# Substitutions in a nanobody modelled against a DUF3303 protein

A glutamine projects from a helix of the target, a DUF3303 domain-containing protein from unclassified Caldilineaceae, and meets both CDR1 and CDR2 of a 120-residue nanobody. All complexes described here are computer models, and the binding outcomes drawn from them are predicted rather than measured.

Target sequence: MMLYKLIITFDARDGEAGAGQRFFAQNIAPLVQGHGRVYVGEIWWTMWGEIPQFLGGIIAEGSADALRELVRTDRWQKLWEEFKSLVDNLSLRLVQEEV

Starting nanobody sequence: QVQLQESGGGLVQPGGSLRLSCAASGLSISDNALSWYRQAPGKERELVATTSSVRPTPQYADSVKGRFTISRDNAKNTVSLQMNSLKPEDTAVYYCNLIKLRGGRLENYWGQGTQVTVSS

Predicted complex (target, then binder):
Amino acid sequence: MMLYKLIITFDARDGEAGAGQRFFAQNIAPLVQGHGRVYVGEIWWTMWGEIPQFLGGIIAEGSADALRELVRTDRWQKLWEEFKSLVDNLSLRLVQEEV
Amino acid sequence: QVQLQESGGGLVQPGGSLRLSCAASGLSISDNALSWYRQAPGKERELVATTSSVRPTPQYADSVKGRFTISRDNAKNTVSLQMNSLKPEDTAVYYCNLIKLRGGRLENYWGQGTQVTVSS
């Protein structure tokens, strides 16, 4: 089975610990849950090592079409711009994994 | 144990109003995202409205903007959805949802759903 994943990474800004995590949980996750044929995957917080401090995934099974549709929505675009204002090094990539 | 219980659904004429309520037990709704979703037969579930503790402005689906208002009452541990100017396309089962961030995990709680039917 092929999984497609949007991988979100970022680093916390000084003095704003947890703001990025809360934004993901309270704004991104609800949008993902309502989009259809996608879901929030595992979330990782780096304990030590190199950046990034946060990794979170949004998953689609069998096709990346739903992920592409999600990121093109006006709602996603507006939330993404706000997300950029809260964290450092915000990045998004689309990857695939055979399982 | 966490439970969400919706109420307030029913049958209403086009142009009418309904107020949905969601009572949470087993955890405080403070510091969590609370959302309403809906699912019509044969369609994918969609986000209707979200309120979050980190932002003052709720999010709404474009199809309900200006007609629906989400609100929370932390003292009563409830979230509500005021639905005005209802249309047949609003017919669906409406679900209350709470997302809690705990130790790097998202915990997801759903109510059982309440039916809203808009029909003449």

Numbering is sequential along each chain and follows no antibody scheme. Residues belong to the binder unless assigned to the target. The glutamine, target Gln26, initially hydrogen bonds with binder Asp31, Ser52 and Ser53. Further along the helix, target Pro30 and Gln33 meet the framework and CDR3. Each variant is made from, and compared with, the parent sequence, meaning the best design up to that point.

(1) The variant p.Ala33Arg + p.Ser35Ala + p.Asn97Pro + p.Ile99Thr is expected to be a much weaker binder. In the parent, Ala33 rests against target Gln26, Ser35 grazes target Pro30, Asn97 hydrogen bonds to target Gln33, and Ile99 covers target Ala29, Pro30 and Gln33. The variant cannot be placed reliably on the target, so its contacts are unknown and no single substitution can be blamed.

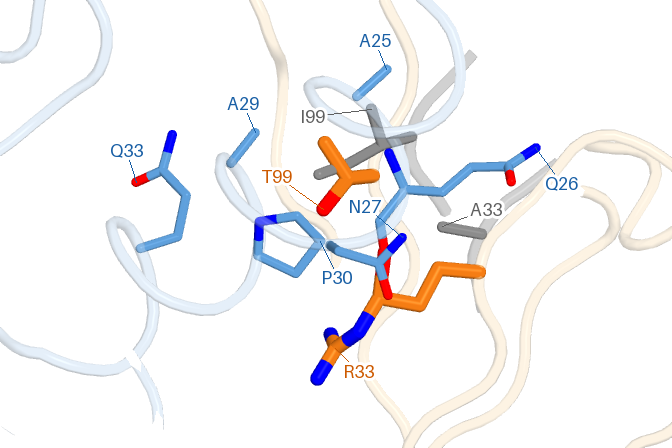
Substitutions p.Ala33Arg + p.Ile99Thr near target Gln26, Ala29, Pro30 and Gln33, with old side chains in gray, new ones in orange and target residues in blue. Dashes in these pictures mark polar contacts in a single prediction; the discussion ignores those that don't recur across predictions.

(2) With p.Arg55Leu in CDR2, predicted binding is about the same, and the parent sequence stays. Arg55 lies against target Asn27 and forms a salt bridge with target Glu82. Leucine touches both and adds target Phe23, while contacts of Glu44 with target Gly36 and Val54 with target Gln26 lapse. The salt bridge appears dispensable.

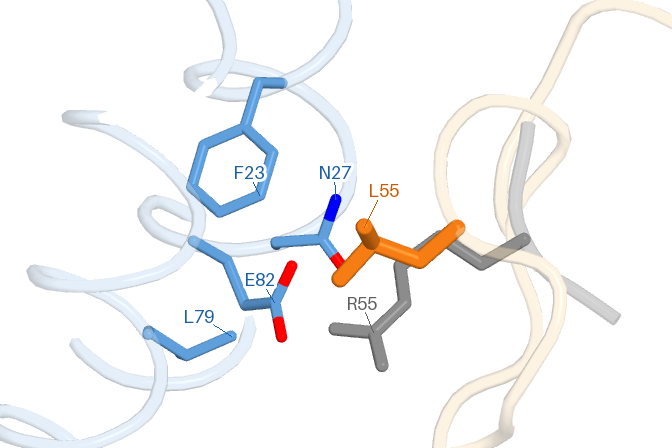
Substitution p.Arg55Leu beside target Phe23, Asn27, Leu79 and Glu82.

(3) A much weaker binder is expected from p.Ala33Leu in CDR1. The alanine methyl sits against target Gln26, whereas leucine meets target Ala29, Pro30 and Gln33, and the nanobody docks differently. The original arrangement probably has no room for a large side chain here.

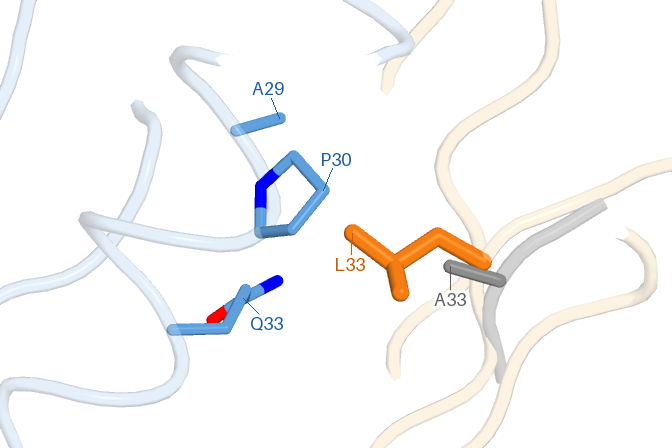
Substitution p.Ala33Leu with target Ala29, Pro30 and Gln33, the parent superimposed on the variant's pose.

(4) Combining p.Ser52Gln + p.Gln59Asn + p.Asn97Ser + p.Asn108Trp is expected to give a far weaker binder. In CDR2, position 52 trades its hydrogen bond to target Gln26 for one to target Asn27, and position 59 leaves target Asn27 and Leu79 for target Arg75. In CDR3, Ser97 makes no lasting contact, and Trp108 leans on target Ala29 and Gln33. Hydrogen bonds to target Gln33 vanish from positions 97 and 108 and from framework Tyr37, a plausible cause that this combination cannot isolate.

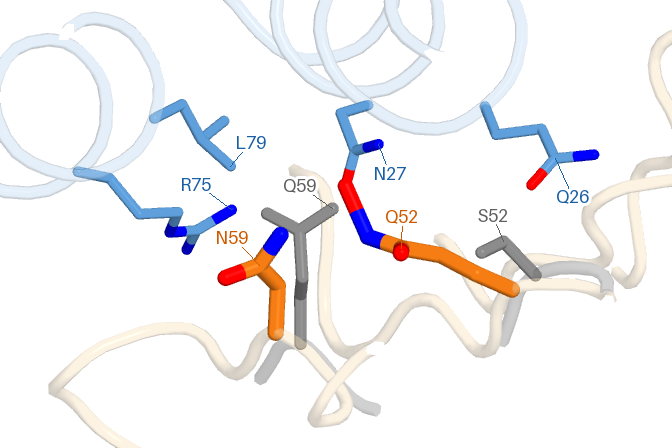
Substitutions p.Ser52Gln + p.Gln59Asn with target Gln26, Asn27, Arg75 and Leu79.

(5) The CDR2 variant p.Val54Asn is expected to be a comparable binder and is not retained. Valine contacts target Arg22 and Gln26, while asparagine keeps the latter and hydrogen bonds to target Asn27. A polar contact from a similarly sized side chain may offset the lost packing.

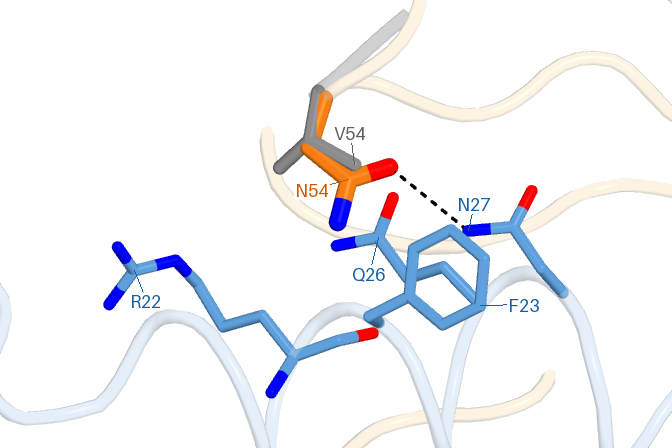
Substitution p.Val54Asn among target Arg22, Phe23, Gln26 and Asn27.

(6) For p.Arg55Thr, expected binding is essentially unchanged, so the starting design remains the parent sequence. Threonine replaces the salt bridge with hydrogen bonds to target Asn27 and Glu82. Elsewhere, Trp110 gains contact with target Gln33 and Glu44 loses target Gly36. As with leucine, position 55 seems not to need a positive charge.

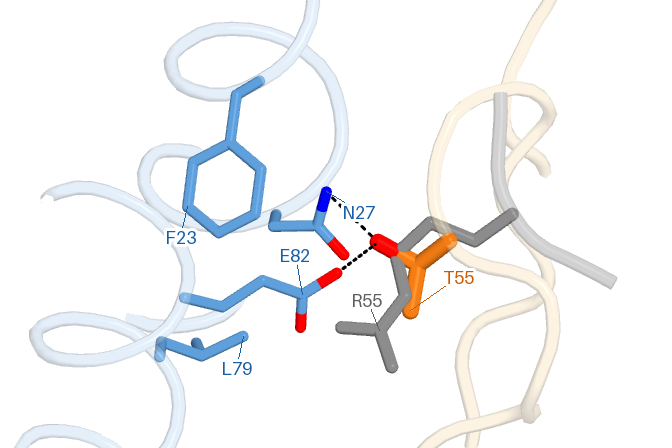
Substitution p.Arg55Thr beside target Phe23, Asn27, Leu79 and Glu82.

(7) Introducing p.Ser53Pro into CDR2 is expected to make a weaker binder. Serine hydrogen bonds to target Gln26 through both backbone and side chain, but proline only rests against it. Proline has neither a backbone NH nor a hydroxyl, which likely accounts for the decline.

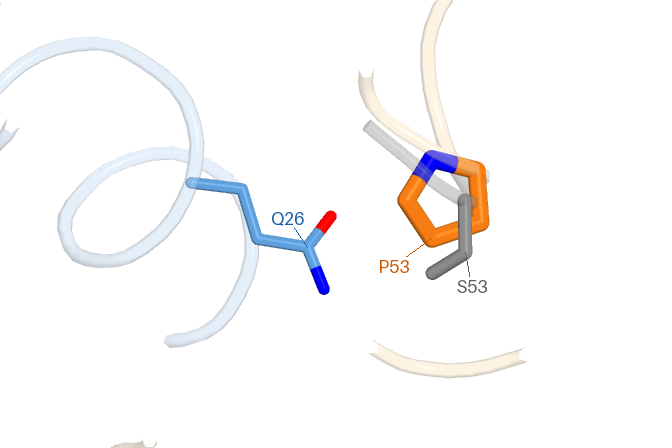
Substitution p.Ser53Pro next to target Gln26.

(8) The CDR3 variant p.Gly104Arg is expected to be a stronger binder and becomes the parent sequence. Glycine only brushes target Ile43, whereas arginine reaches target Trp45 on the same strand. A long side chain lying against the indole ring plausibly outweighs the contact that Gln59 loses with target Leu79.

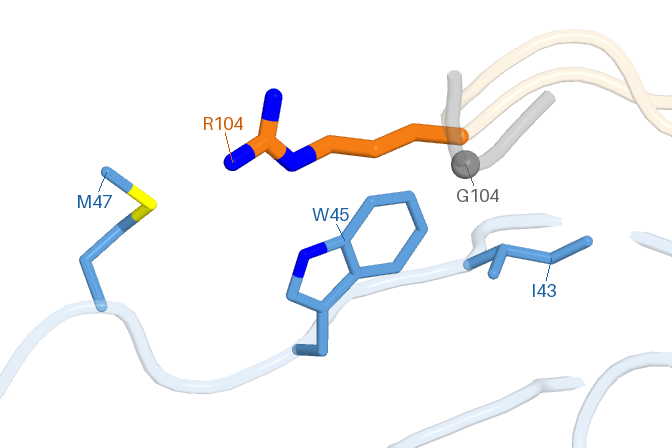
Substitution p.Gly104Arg with target Ile43, Trp45 and Met47.

(9) A stronger binder is expected from p.Ala33Gly, which is carried forward alongside Arg104. Methyl packing against target Gln26 gives way to a backbone hydrogen bond with that residue. Ser52 now bonds to both target Gln26 and Asn27, and Val54 gains target Phe23, although Glu44 loses a salt bridge with target Arg37 and Thr50 eases off target Pro30. Removing the methyl may let the helix settle closer to the loops, consistent with the result for leucine.

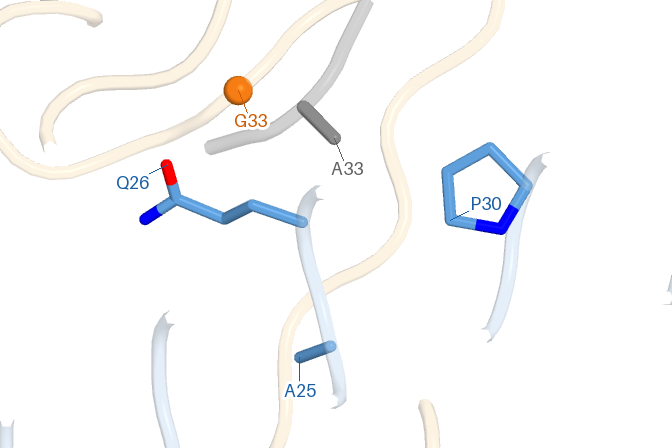
Substitution p.Ala33Gly near target Ala25, Gln26 and Pro30.

(10) With p.Thr50Asn in CDR2, the nanobody is expected to bind about as well as before, and threonine is kept. Thr50 only skims target Gln26, Asn27 and Pro30, while asparagine hydrogen bonds to the backbone of target Gln26. Nearby, Arg55 takes over target Phe23 and Leu79 from binder Pro56. The added bond and rearranged packing bring no evident net benefit.

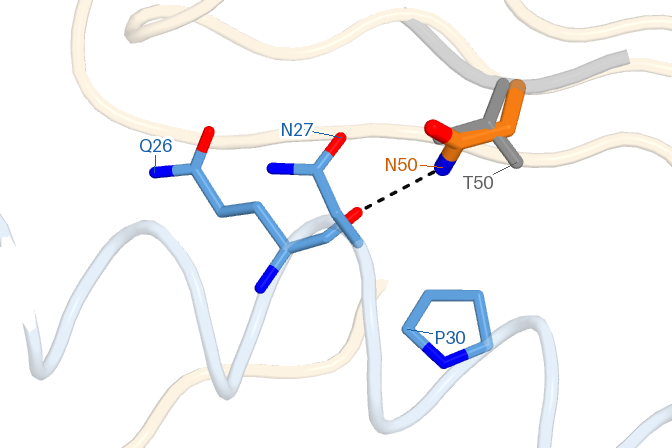
Substitution p.Thr50Asn with target Gln26, Asn27 and Pro30.

(11) The variant p.Thr50Lys + p.Pro56Lys + p.Leu101Ile + p.Leu106Pro is expected to be a far weaker binder. In the parent, Thr50 lies close to the helix, Pro56 contacts target Phe23, Leu79 and Glu82, and the CDR3 leucines together cover target Gln21, Val40, Ile43 and Trp45. No dependable complex emerges for the variant. Buried lysine charges or a proline-distorted CDR3 could be responsible, but the effects cannot be separated.

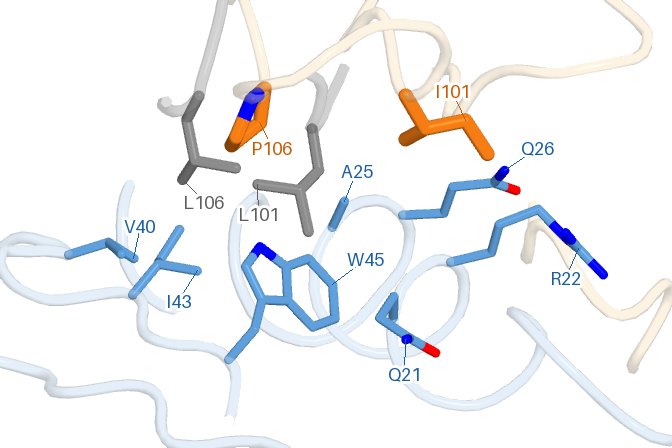
Substitutions p.Leu101Ile + p.Leu106Pro, overlaid on the parent's pose, with target Gln21, Val40, Ile43 and Trp45.

(12) On its own, p.Val54Ala is expected to yield a much weaker binder. Valine lies against target Arg22 and Phe23, whereas alanine offers only a backbone hydrogen bond to target Gln26. Gly33 loses its own bond to that glutamine, Leu47 loses target Leu31, and Pro56 loses target Phe23. A renewed salt bridge from Arg55 to target Glu82 does not compensate. Since asparagine is tolerated in an earlier parent, alanine may simply be too small to seat the loop.

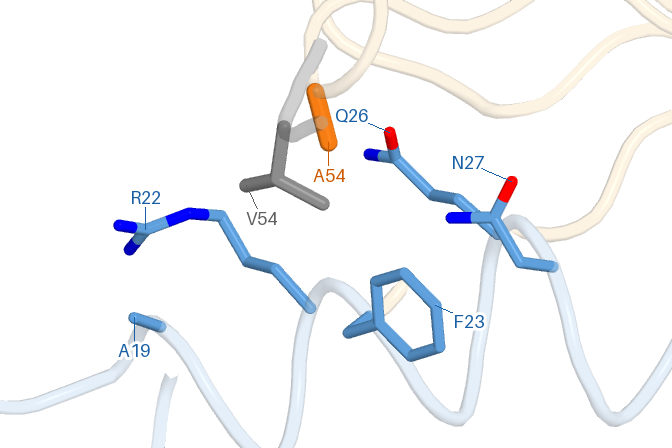
Substitution p.Val54Ala among target Ala19, Arg22, Phe23 and Gln26.

(13) For p.Gly33Asn + p.Ser52Ala + p.Pro56Gly + p.Leu101Ile, the expectation is a much weaker binder. The parent uses Gly33 and Ser52 to bond with target Gln26, Pro56 to cover target Phe23, Leu79 and Glu82, and Leu101 to reach target Gln21, Ile43 and Trp45. The variant's placement is too uncertain to assign contacts. Crowding at position 33 and loss of the Ser52 hydroxyl are reasonable suspects, though neither is tested alone here.

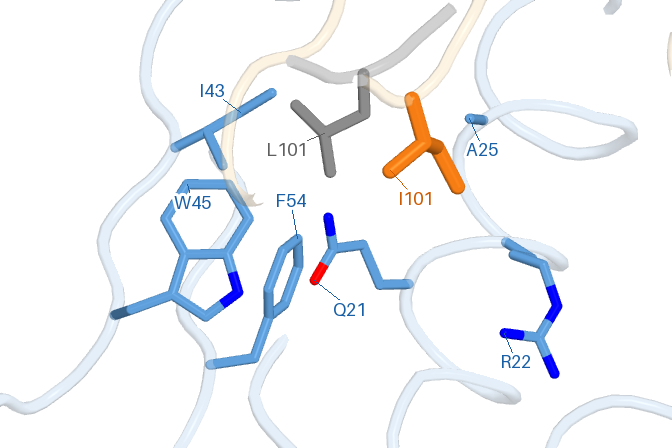
Substitution p.Leu101Ile near target Gln21, Ile43, Trp45 and Phe54.

(14) Together, p.Val54Ile + p.Arg55Thr + p.Pro56Thr + p.Arg104Ile are expected to make a stronger binder, and all four enter the parent sequence. Ile54 keeps target Arg22 and Phe23 and extends to target Ala19 and Leu86. Position 55 exchanges hydrogen bonds with target Ser85 for packing against target Phe23 and Glu82, and Thr56 replaces proline's packing with a backbone hydrogen bond to target Glu82. Ile104 covers target Ile43, Trp44 and Trp45 as arginine does in the parent, but without its bond to the target backbone. Ile99 also gains target Ala25, and Leu101 gains target Phe54. Broader nonpolar contact is a likely explanation, but the credit belongs to the set.

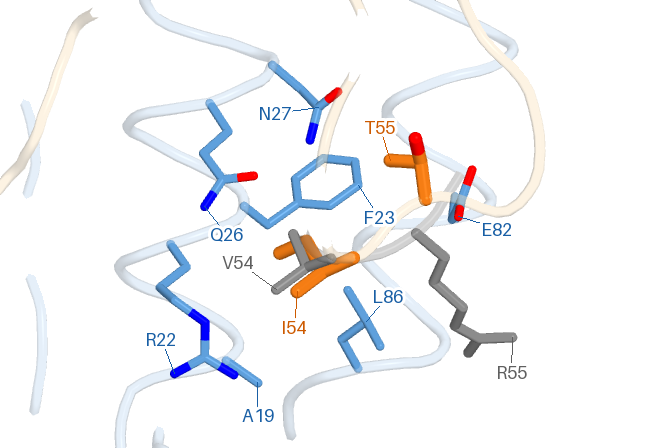
Substitutions p.Val54Ile + p.Arg55Thr with target Ala19, Arg22, Phe23, Glu82 and Leu86.

(15) The variant p.Ile54Val + p.Thr55Gly + p.Lys100Gln + p.Leu101Arg is expected to be a much weaker binder. It trims two side chains that touch target Phe23, alters a lysine that scarcely reaches target Ala25, and puts a charge where Leu101 meets target Gln21, Ile43 and Phe54. Arginine may suit that largely nonpolar patch poorly, but without a trustworthy model of the complex the cause stays open.

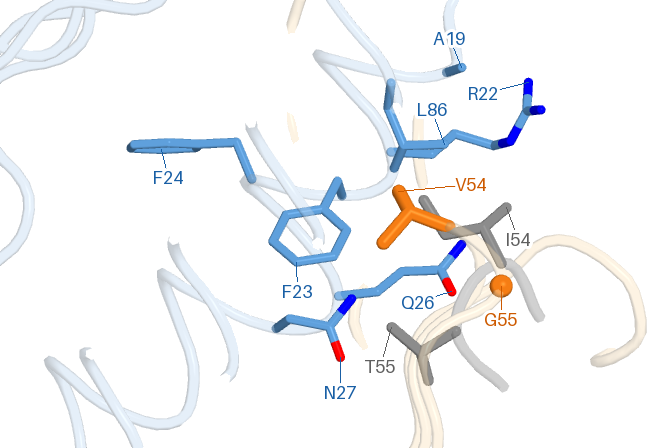
Substitutions p.Ile54Val + p.Thr55Gly, overlaid on the parent's pose, with target Ala19, Arg22, Phe23 and Leu86.

(16) With p.Ile104Tyr, a weaker binder is expected. Isoleucine spans target Ile43, Trp44 and Trp45, while tyrosine retains only the last. Ile99 also loses target Ala25, and Leu101 loses target Phe54. The rigid ring may fit this strand less well and displace neighbouring parts of CDR3.

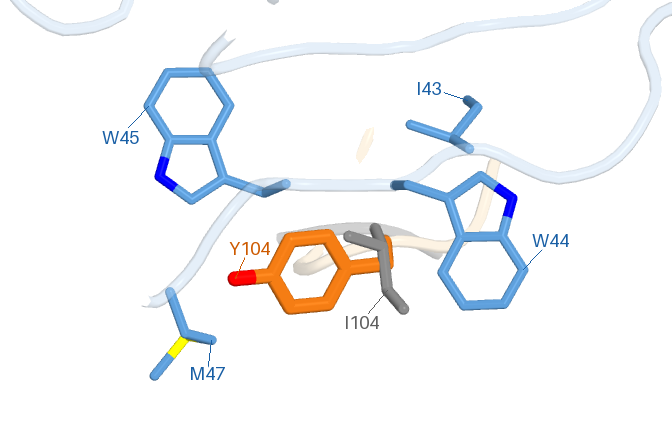
Substitution p.Ile104Tyr beside target Ile43, Trp44, Trp45 and Met47.

(17) At the end of CDR1, p.Ser35Asp is expected to produce a far weaker binder. Serine makes only glancing contact with target Pro30, and the variant finds no convincing position on the target, so the contacts do not explain the size of the effect. One possibility is the cost of burying a carboxylate without a partner.

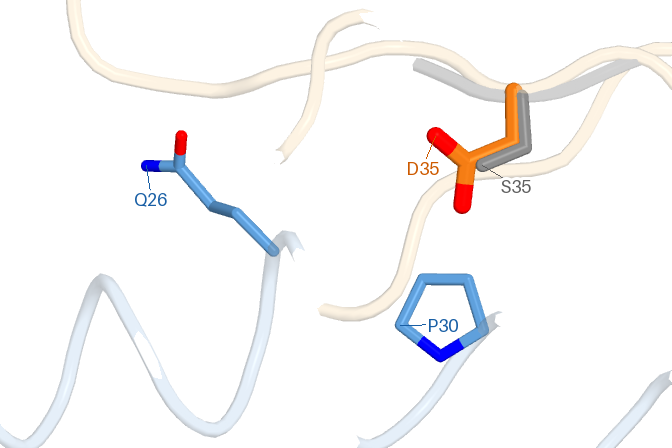
Substitution p.Ser35Asp, overlaid on the parent's pose, with target Gln26 and Pro30.

(18) The combination p.Asp31Tyr + p.Ile54Tyr + p.Gln59Met + p.Ile99Leu is expected to be a much weaker binder. Tyr31 preserves the backbone bond to target Gln26, and Met59 touches target Arg75 as well as Leu79. Tyr54 gains target Gln26 and a hydrogen bond to target Arg22 but loses target Leu86, while Leu99 loses target Ala25. Thr55, Leu101 and Leu106 also part from target Phe23, Phe54 and Ile43, respectively. Packing seems to loosen across both CDR2 and CDR3, with no one substitution identifiable as the cause.

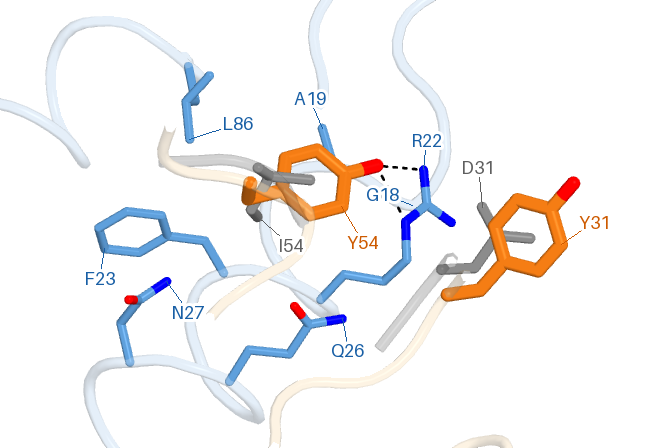
Substitutions p.Asp31Tyr + p.Ile54Tyr with target Ala19, Arg22, Phe23, Gln26 and Leu86.

The best design overall is variant 14, which differs from the start by p.Ala33Gly + p.Val54Ile + p.Arg55Thr + p.Pro56Thr + p.Gly104Ile. It is expected to be a much stronger binder than the starting nanobody, and its interface is modelled with confidence.

Final nanobody sequence: QVQLQESGGGLVQPGGSLRLSCAASGLSISDNGLSWYRQAPGKERELVATTSSITTTPQYADSVKGRFTISRDNAKNTVSLQMNSLKPEDTAVYYCNLIKLRGIRLENYWGQGTQVTVSS

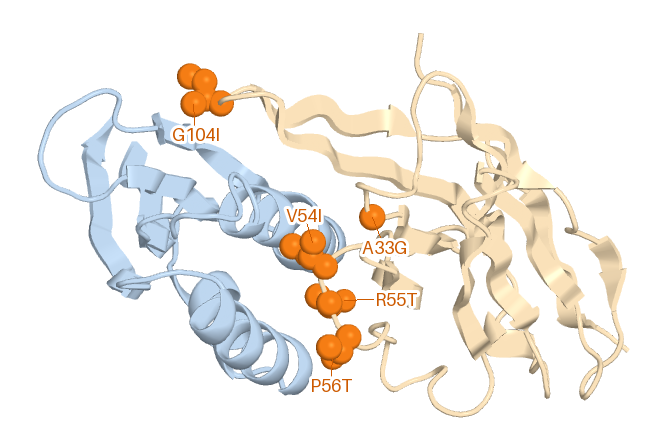
The whole final complex, with the target in pale blue, the binder in pale orange and side chains that differ from the start as orange spheres.

The predictions favor a binder that hydrogen bonds to two helical glutamines and packs closely around them. Target Gln26 is held by the backbones of binder Asp31 and Gly33 and by Ser52 and Ser53, with glycine the preferred residue among those tried at position 33. Target Gln33 pairs with the polar side chains of binder Tyr37, Asn97 and Asn108. Between the glutamines, target Pro30 is covered by binder Tyr37, Leu47 and Ile99.

Around this core, the favored design uses medium-sized aliphatic side chains. Ile54 fits against target Ala19, Arg22, Phe23 and Leu86, while binder Leu101, Ile104 and Leu106 cover the strand surface around target Ile43. Both isoleucines are supported only as part of a set, and arginine at 104 also improves on glycine. Position 55 is permissive, accepting arginine, leucine or threonine.

The models argue against bulk at position 33, aspartate at 35, proline at 53, a side chain as small as alanine at 54 and tyrosine in place of isoleucine at 104. An extra hydrogen bond or salt bridge is no guarantee of stronger predicted binding. What the predictions favor is wider packing that leaves the bonds to both target glutamines intact.